# A nanobody against a Sphingobacteriaceae ester cyclase

Target, an ester cyclase from Sphingobacteriaceae (possibly a single domain of it): MPDLQFKIDFIVASENQVASRLIFHCTPKAEFKGIPVNGRKVLFAEHVFYKLLDDKISEVSLLIDTDAIRAQISQ

Starting nanobody (VHH): QVQLVESGGGLVQAGGSLRLACIASGRFFVIYAVAWFRQAPGKEREFVAAISISGGSTYYGESVKGRFTISRDNAKNTVYLQMNRLKPEDTAVYFCAAVPRDLPGPRNPNNYGFWGQGTQVTVSS

The site is a largely hydrophobic surface of target strands, including F6, I8, I11, V18, L22, F24, Y50, L52 and I57, with polar S20 and E46 among them and L4, S14 and E15 on loops. The binder's CDR1 lies around target V18 and I57, while its CDR3 reaches from L4 across to E46 and Y50.

All structures and binding outcomes here are computed by a predictive model rather than measured. Numbering is sequential along each chain and follows no antibody scheme. Each mutant is compared with its parent, the best design at that point.

## CDR1 and CDR3 across the strands

The pair V30→S and N108→H is expected to hurt. In the parent, binder V30 rests against target I57, and binder N108 hydrogen-bonds to the backbone of target L4. Serine offers less nonpolar surface, and histidine changes the geometry of the hydrogen-bonding group. Either could matter, but the mutant cannot be placed reliably on the target.

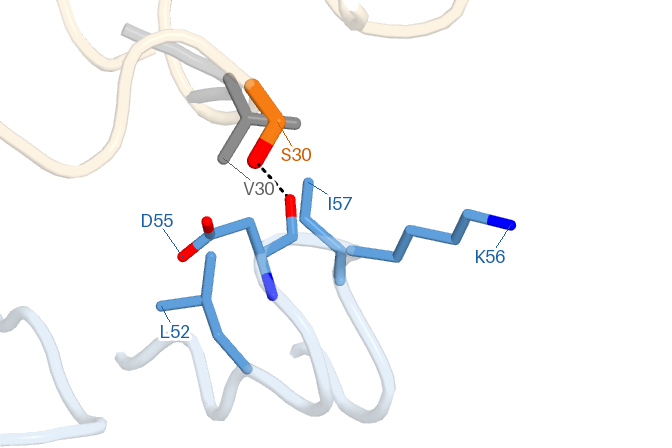
V30→S beside target L52, D55, K56 and I57, with the old side chain gray, the new one orange and the target's residues blue. Here and below, any dashes link polar atoms that lie close in one sampled model; the discussion ignores those that don't recur across predictions.

With F28→L, P100→V and R101→K together, the design underperforms in silico. Binder F28 covers target A13, V18 and L52, while binder P100 touches target I8 and I11 and makes a backbone hydrogen bond to Y50. Binder R101 lies along target L22 and F24 and forms a salt bridge with E46. Lysine keeps the charge, yet the binding mode becomes uncertain, and no one mutation can be blamed.

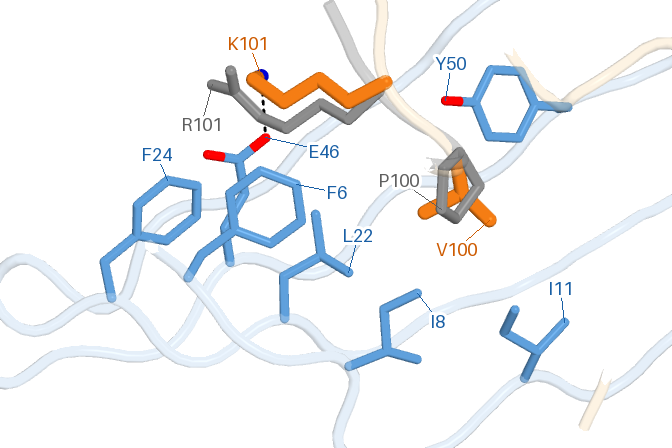
R101→K and P100→V among target F6, I8, I11, L22, F24, E46 and Y50.

Combining V30→S, V99→N, L103→A and F114→W is also expected to hurt. All the original residues make hydrophobic contacts with the target: V30 with I57, V99 with F6, L103 with F6 and F24, and F114 with I8 and I11. No dependable complex emerges, plausibly because so much of that surface becomes smaller or more polar at once.

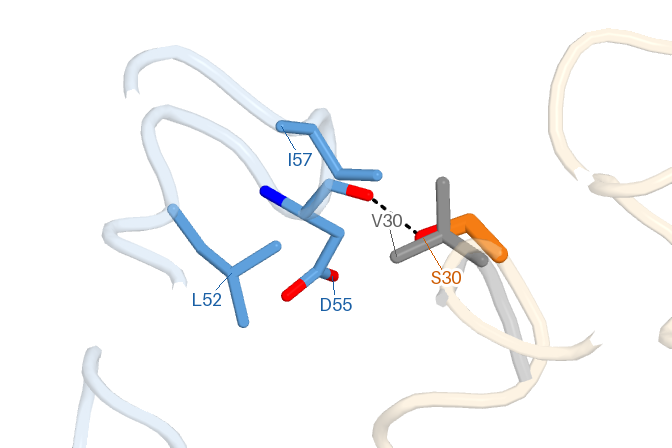
V30→S near target L52, D55 and I57.

A mutant carrying V30→T and I31→N underperforms in silico. Binder I31 sits against target V18, Y50 and I57, next to the contact made by V30. Threonine keeps valine's shape but adds a hydroxyl, and asparagine brings an amide. The new orientation is unresolved, though burying polar groups on this patch would probably be costly. The starting design remains the parent.

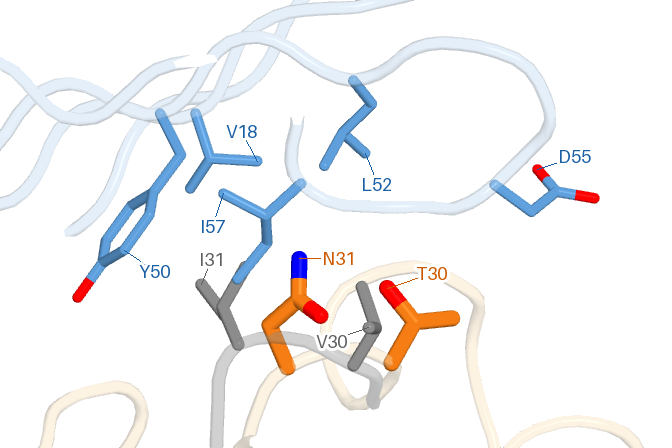
I31→N and V30→T, laid onto the parent's pose, with target V18, Y50, L52, D55 and I57.

## The base of CDR3

The single mutation G113→K outperforms the parent in silico. Glycine only grazes target I8, whereas lysine lies against F6 and I8 and hydrogen-bonds to the F6 backbone. Its long aliphatic stem and polar tip seem to suit a strand that offers both kinds of partner.

Elsewhere, binder V30 gains target K56, while binder F28, I31 and F114 lose target L52, I57 and I11, respectively. K113 is carried forward.

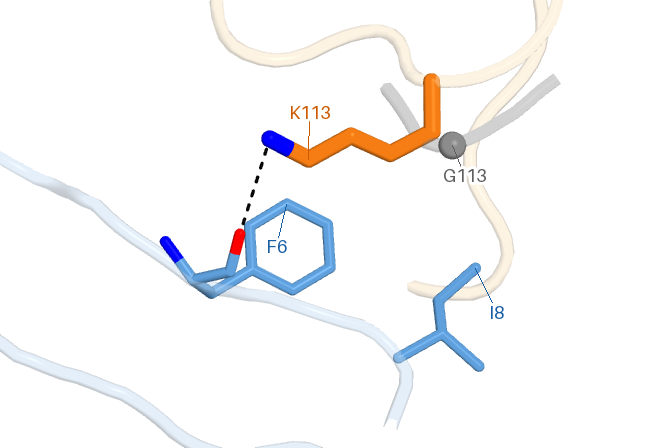
G113→K next to target F6 and I8.

## CDR1 and the target's E15 and I57 region

R27→F with R101→V is expected to hurt severely. In this parent, binder R27 hydrogen-bonds to the backbone of target S14, and binder R101 contacts target L22 and pairs with E46. Neither new side chain can form a hydrogen bond, so the loss of polar anchoring in both loops may explain why no convincing pose is found.

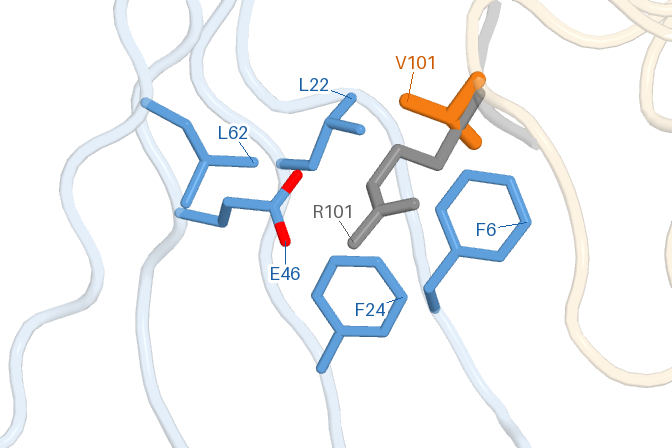
R101→V, overlaid on the parent's pose, with target F6, L22, F24, E46 and L62.

The double mutant V30→D, F114→Y underperforms in silico. Binder V30 here touches target L52, K56 and I57, and binder F114 touches target I8. Aspartate would put a charge beside hydrophobic side chains and near target D55, which seems a harsher change than tyrosine's added hydroxyl. Without a reliable structure, that remains an inference.

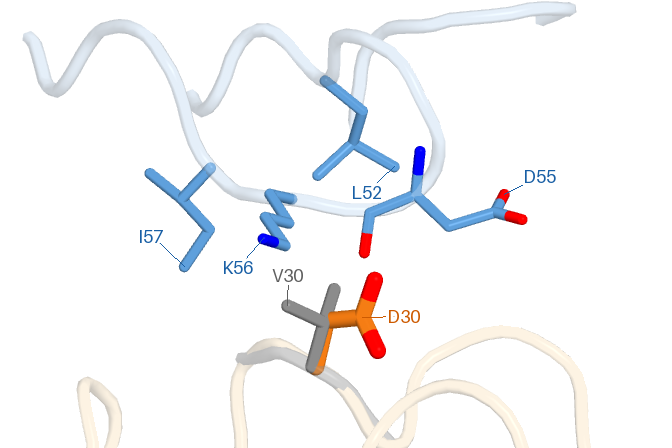
V30→D among target L52, D55, K56 and I57.

Taken together, R27→L, I31→L, Y32→R and F114→L underperform by a wide margin in silico. Leucine at 27 cannot make the side-chain hydrogen bond to target S14, and leucine at 31 presents a different shape to target V18 and Y50. Binder Y32 only brushes target I11, and F114 rests on target I8. The mutant's placement is uncertain, and these effects cannot be separated.

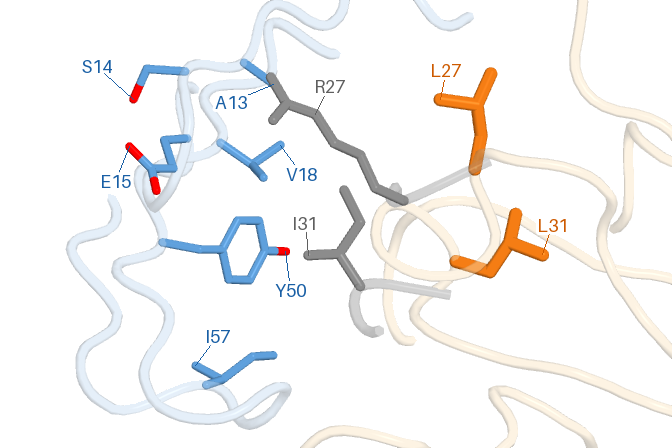
R27→L and I31→L, superposed on the parent's pose, with target A13, S14, E15, V18, Y50 and I57.

F28→H paired with P104→M is expected to help. Histidine keeps the contact of binder F28 with target I11 but loses A13, and methionine meets target L4 more lightly than proline does. Binder L103 also leaves target F6 and F24.

The local contacts therefore do not explain the gain. It may arise elsewhere, as binder I53 in CDR2 now meets target Y50 and I57, and binder Q1 reaches target I8. Both mutations enter the parent.

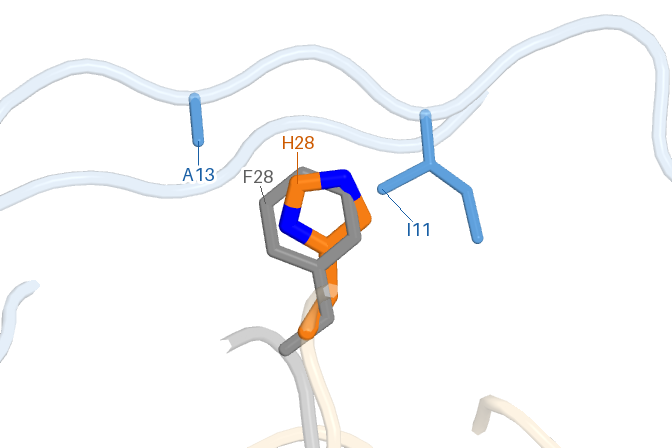
F28→H beside target I11 and A13.

The triple mutant I31→V, P106→A, N110→Q outperforms this new parent in silico. The pose shifts, and the smaller valine holds target V18 and Y50 while exchanging I11 for I57. Binder position 106 has no consistent target contact before or after, and position 110 moves from a faint contact with target L4 to faint ones with Q5 and F6.

Binder H28 leaves target I11, settles against V18 and hydrogen-bonds to the backbone of S14 and E15. Binder Q1 and V30 lose target I8 and L52, respectively. A better-seated CDR1 may account for the result, although no mutation is isolated. All three are kept.

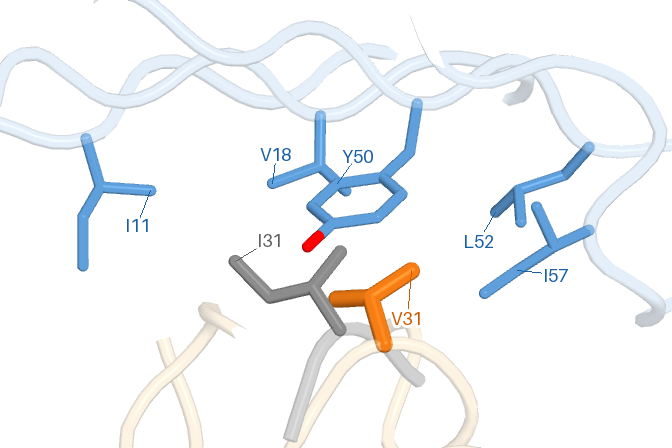
I31→V with target I11, V18, Y50, L52 and I57.

## CDR3 from target L4 to Y50

Introducing V31→L, D102→I, M104→E and K113→F is expected to hurt greatly. Binder V31 fits against target V18, Y50 and I57, and D102 skims target Y50. Binder M104 now lies on target L4 and F24, and K113 on target I8. The prediction gives no trustworthy complex. A glutamate between nonpolar side chains is one plausible cause, and a poor fit of leucine at 31 is another.

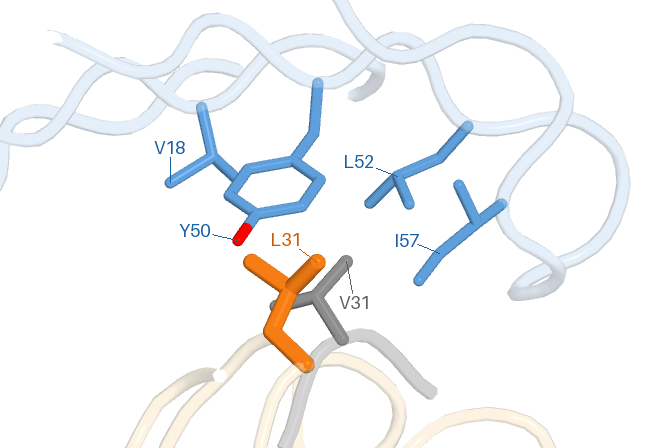
V31→L near target V18, Y50, L52 and I57.

P100→I with M104→P strongly underperforms in silico. Isoleucine keeps target I11, trades I8 for S20 and makes a backbone hydrogen bond to Y50. Proline gives up methionine's contact with target F24 and only grazes M1 and L4.

The surrounding loop adjusts, with binder R101 gaining target F24 and E46 and binder L103 gaining target F6. However, binder I53 loses target Y50, V99 loses target I8, and N111 loses its hydrogen bond to the target F6 backbone. These losses may outweigh the gains.

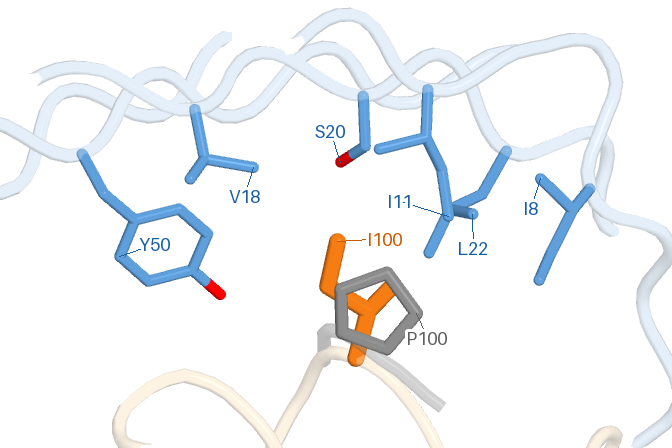
P100→I among target I8, I11, V18, S20, L22 and Y50.

On its own, M104→P is expected to hurt. Proline touches target L4 but does not reach F24, and a new backbone hydrogen bond from binder P100 to target Y50 evidently fails to compensate. Methionine's length appears useful in this parent. The larger drop in the preceding mutant suggests that I100 adds a cost of its own in that setting.

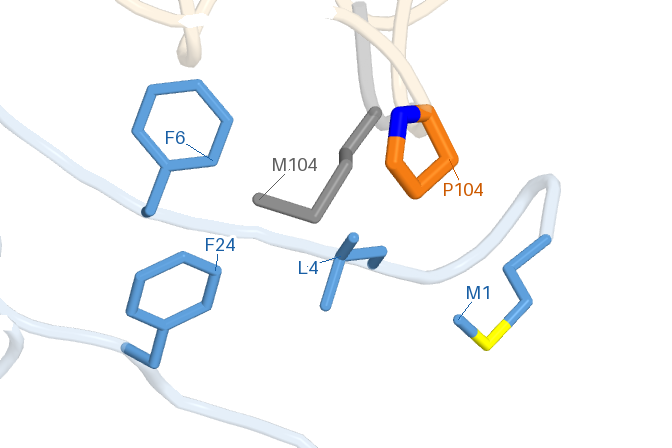
M104→P with target M1, L4, F6 and F24.

The set R101→Y, M104→I, Q110→V and N111→H underperforms heavily in silico. It replaces binder R101 at target L22 and E46, M104 at target L4 and F24, and the lightly engaged Q110. It also removes binder N111, which rests on target F6 and hydrogen-bonds to the backbone of L4 and F6. Bulky rings at 101 and 111 may be hard to accommodate, but the pose is too uncertain to tell.

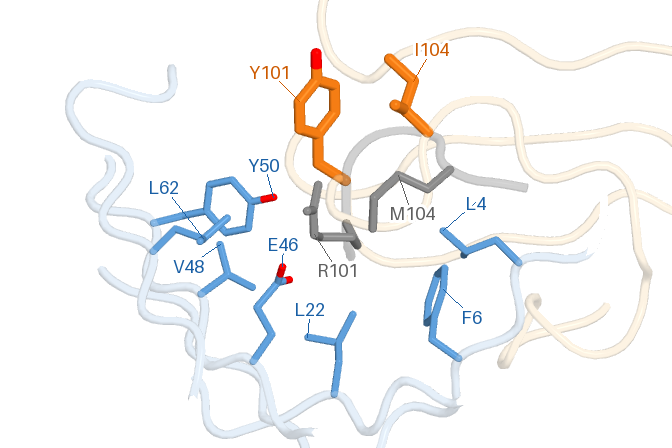
R101→Y and M104→I, placed on the parent's pose, with target L4, F6, L22, E46, V48, Y50 and L62.

Together, P100→I, R101→N, M104→P and F114→M are expected to help. Isoleucine retains proline's contacts with target I8 and I11. Asparagine gives up target L22 and the E46 salt bridge, instead hydrogen-bonding to S20 and Y50 and lying against V48 and Y50. Binder P104 only brushes target L4, and M114 loses the contact of F114 with target I11.

Binder L103 gains target F6 and L22, and I53 gains target I57. Binder H28 and N111 lose their hydrogen bonds to target E15 and F6, respectively, and V99 loses target I8.

Because I100 and P104 fare badly as a pair, the reversal must involve N101, M114 or both. The new hydrogen bonds make N101 the likelier contributor, and its short side chain may leave room for L103. All four mutations pass into the parent.

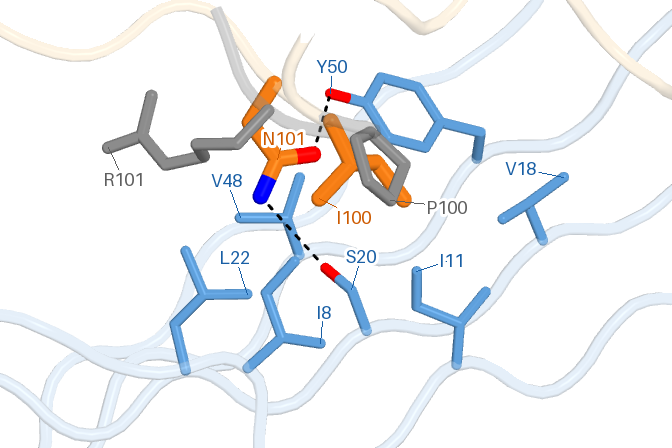
R101→N and P100→I among target I8, I11, V18, S20, L22, V48 and Y50.

A mutant with Y32→R, I100→L, L103→Y and N108→K is expected to hurt badly. Binder Y32 barely reaches target I11 and N108 has no lasting contact, whereas I100 lies on target I8 and I11, and L103 on target F6 and L22. Reshaping those hydrophobic contacts may spoil the fit, though the added charges could also contribute. No reliable pose is available to decide, and the parent is retained.

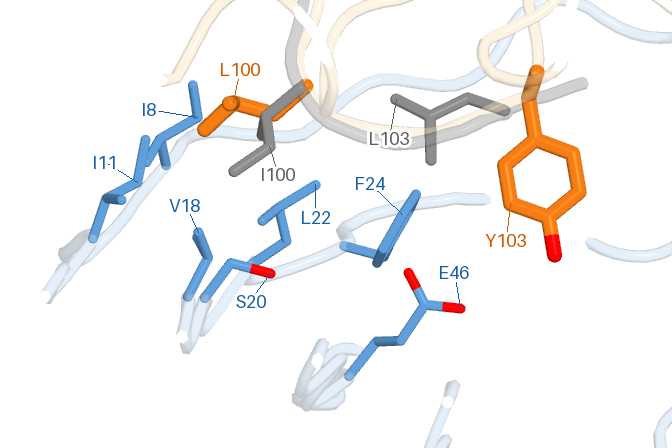
I100→L and L103→Y, laid over the parent's pose, with target I8, I11, V18, S20, L22, F24 and E46.

## The whole interface

The best design carries F28→H, I31→V, P100→I, R101→N, P106→A, N110→Q, G113→K and F114→M, with position 104 back at proline. It far outperforms the starting nanobody in silico, although its predicted interface is only moderately confident.

Final sequence: QVQLVESGGGLVQAGGSLRLACIASGRHFVVYAVAWFRQAPGKEREFVAAISISGGSTYYGESVKGRFTISRDNAKNTVYLQMNRLKPEDTAVYFCAAVINDLPGARNPQNYKMWGQGTQVTVSS

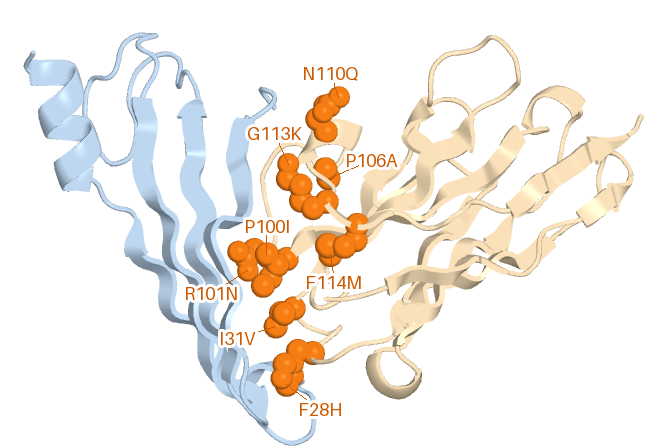
The final complex, with the target pale blue, the binder pale orange and side chains that differ from the start as orange spheres.

In CDR1, the predictions favor compact, β-branched hydrophobic residues at binder 30 and 31 against target V18, Y50 and I57, supported by I53 from CDR2. Binder R27 and H28 supply hydrogen bonds to the target S14 backbone.

In CDR3, they favor aliphatic side chains at binder 99, 100 and 103 over target F6, I8, I11 and L22, with N111 also resting on F6. Lysine at binder 113, reaching target F6 and I8, is the only improvement shown by a single mutation. Position 101 appears to need a suitably shaped polar group: asparagine serves target S20 and Y50, and the E46 salt bridge is dispensable in that setting. The choices at 100 and 104 depend on the rest of the loop.

The predictions disfavor polar residues at binder 30, leucine or asparagine at 31, and nonpolar replacements for R27, although each is tested only alongside other mutations.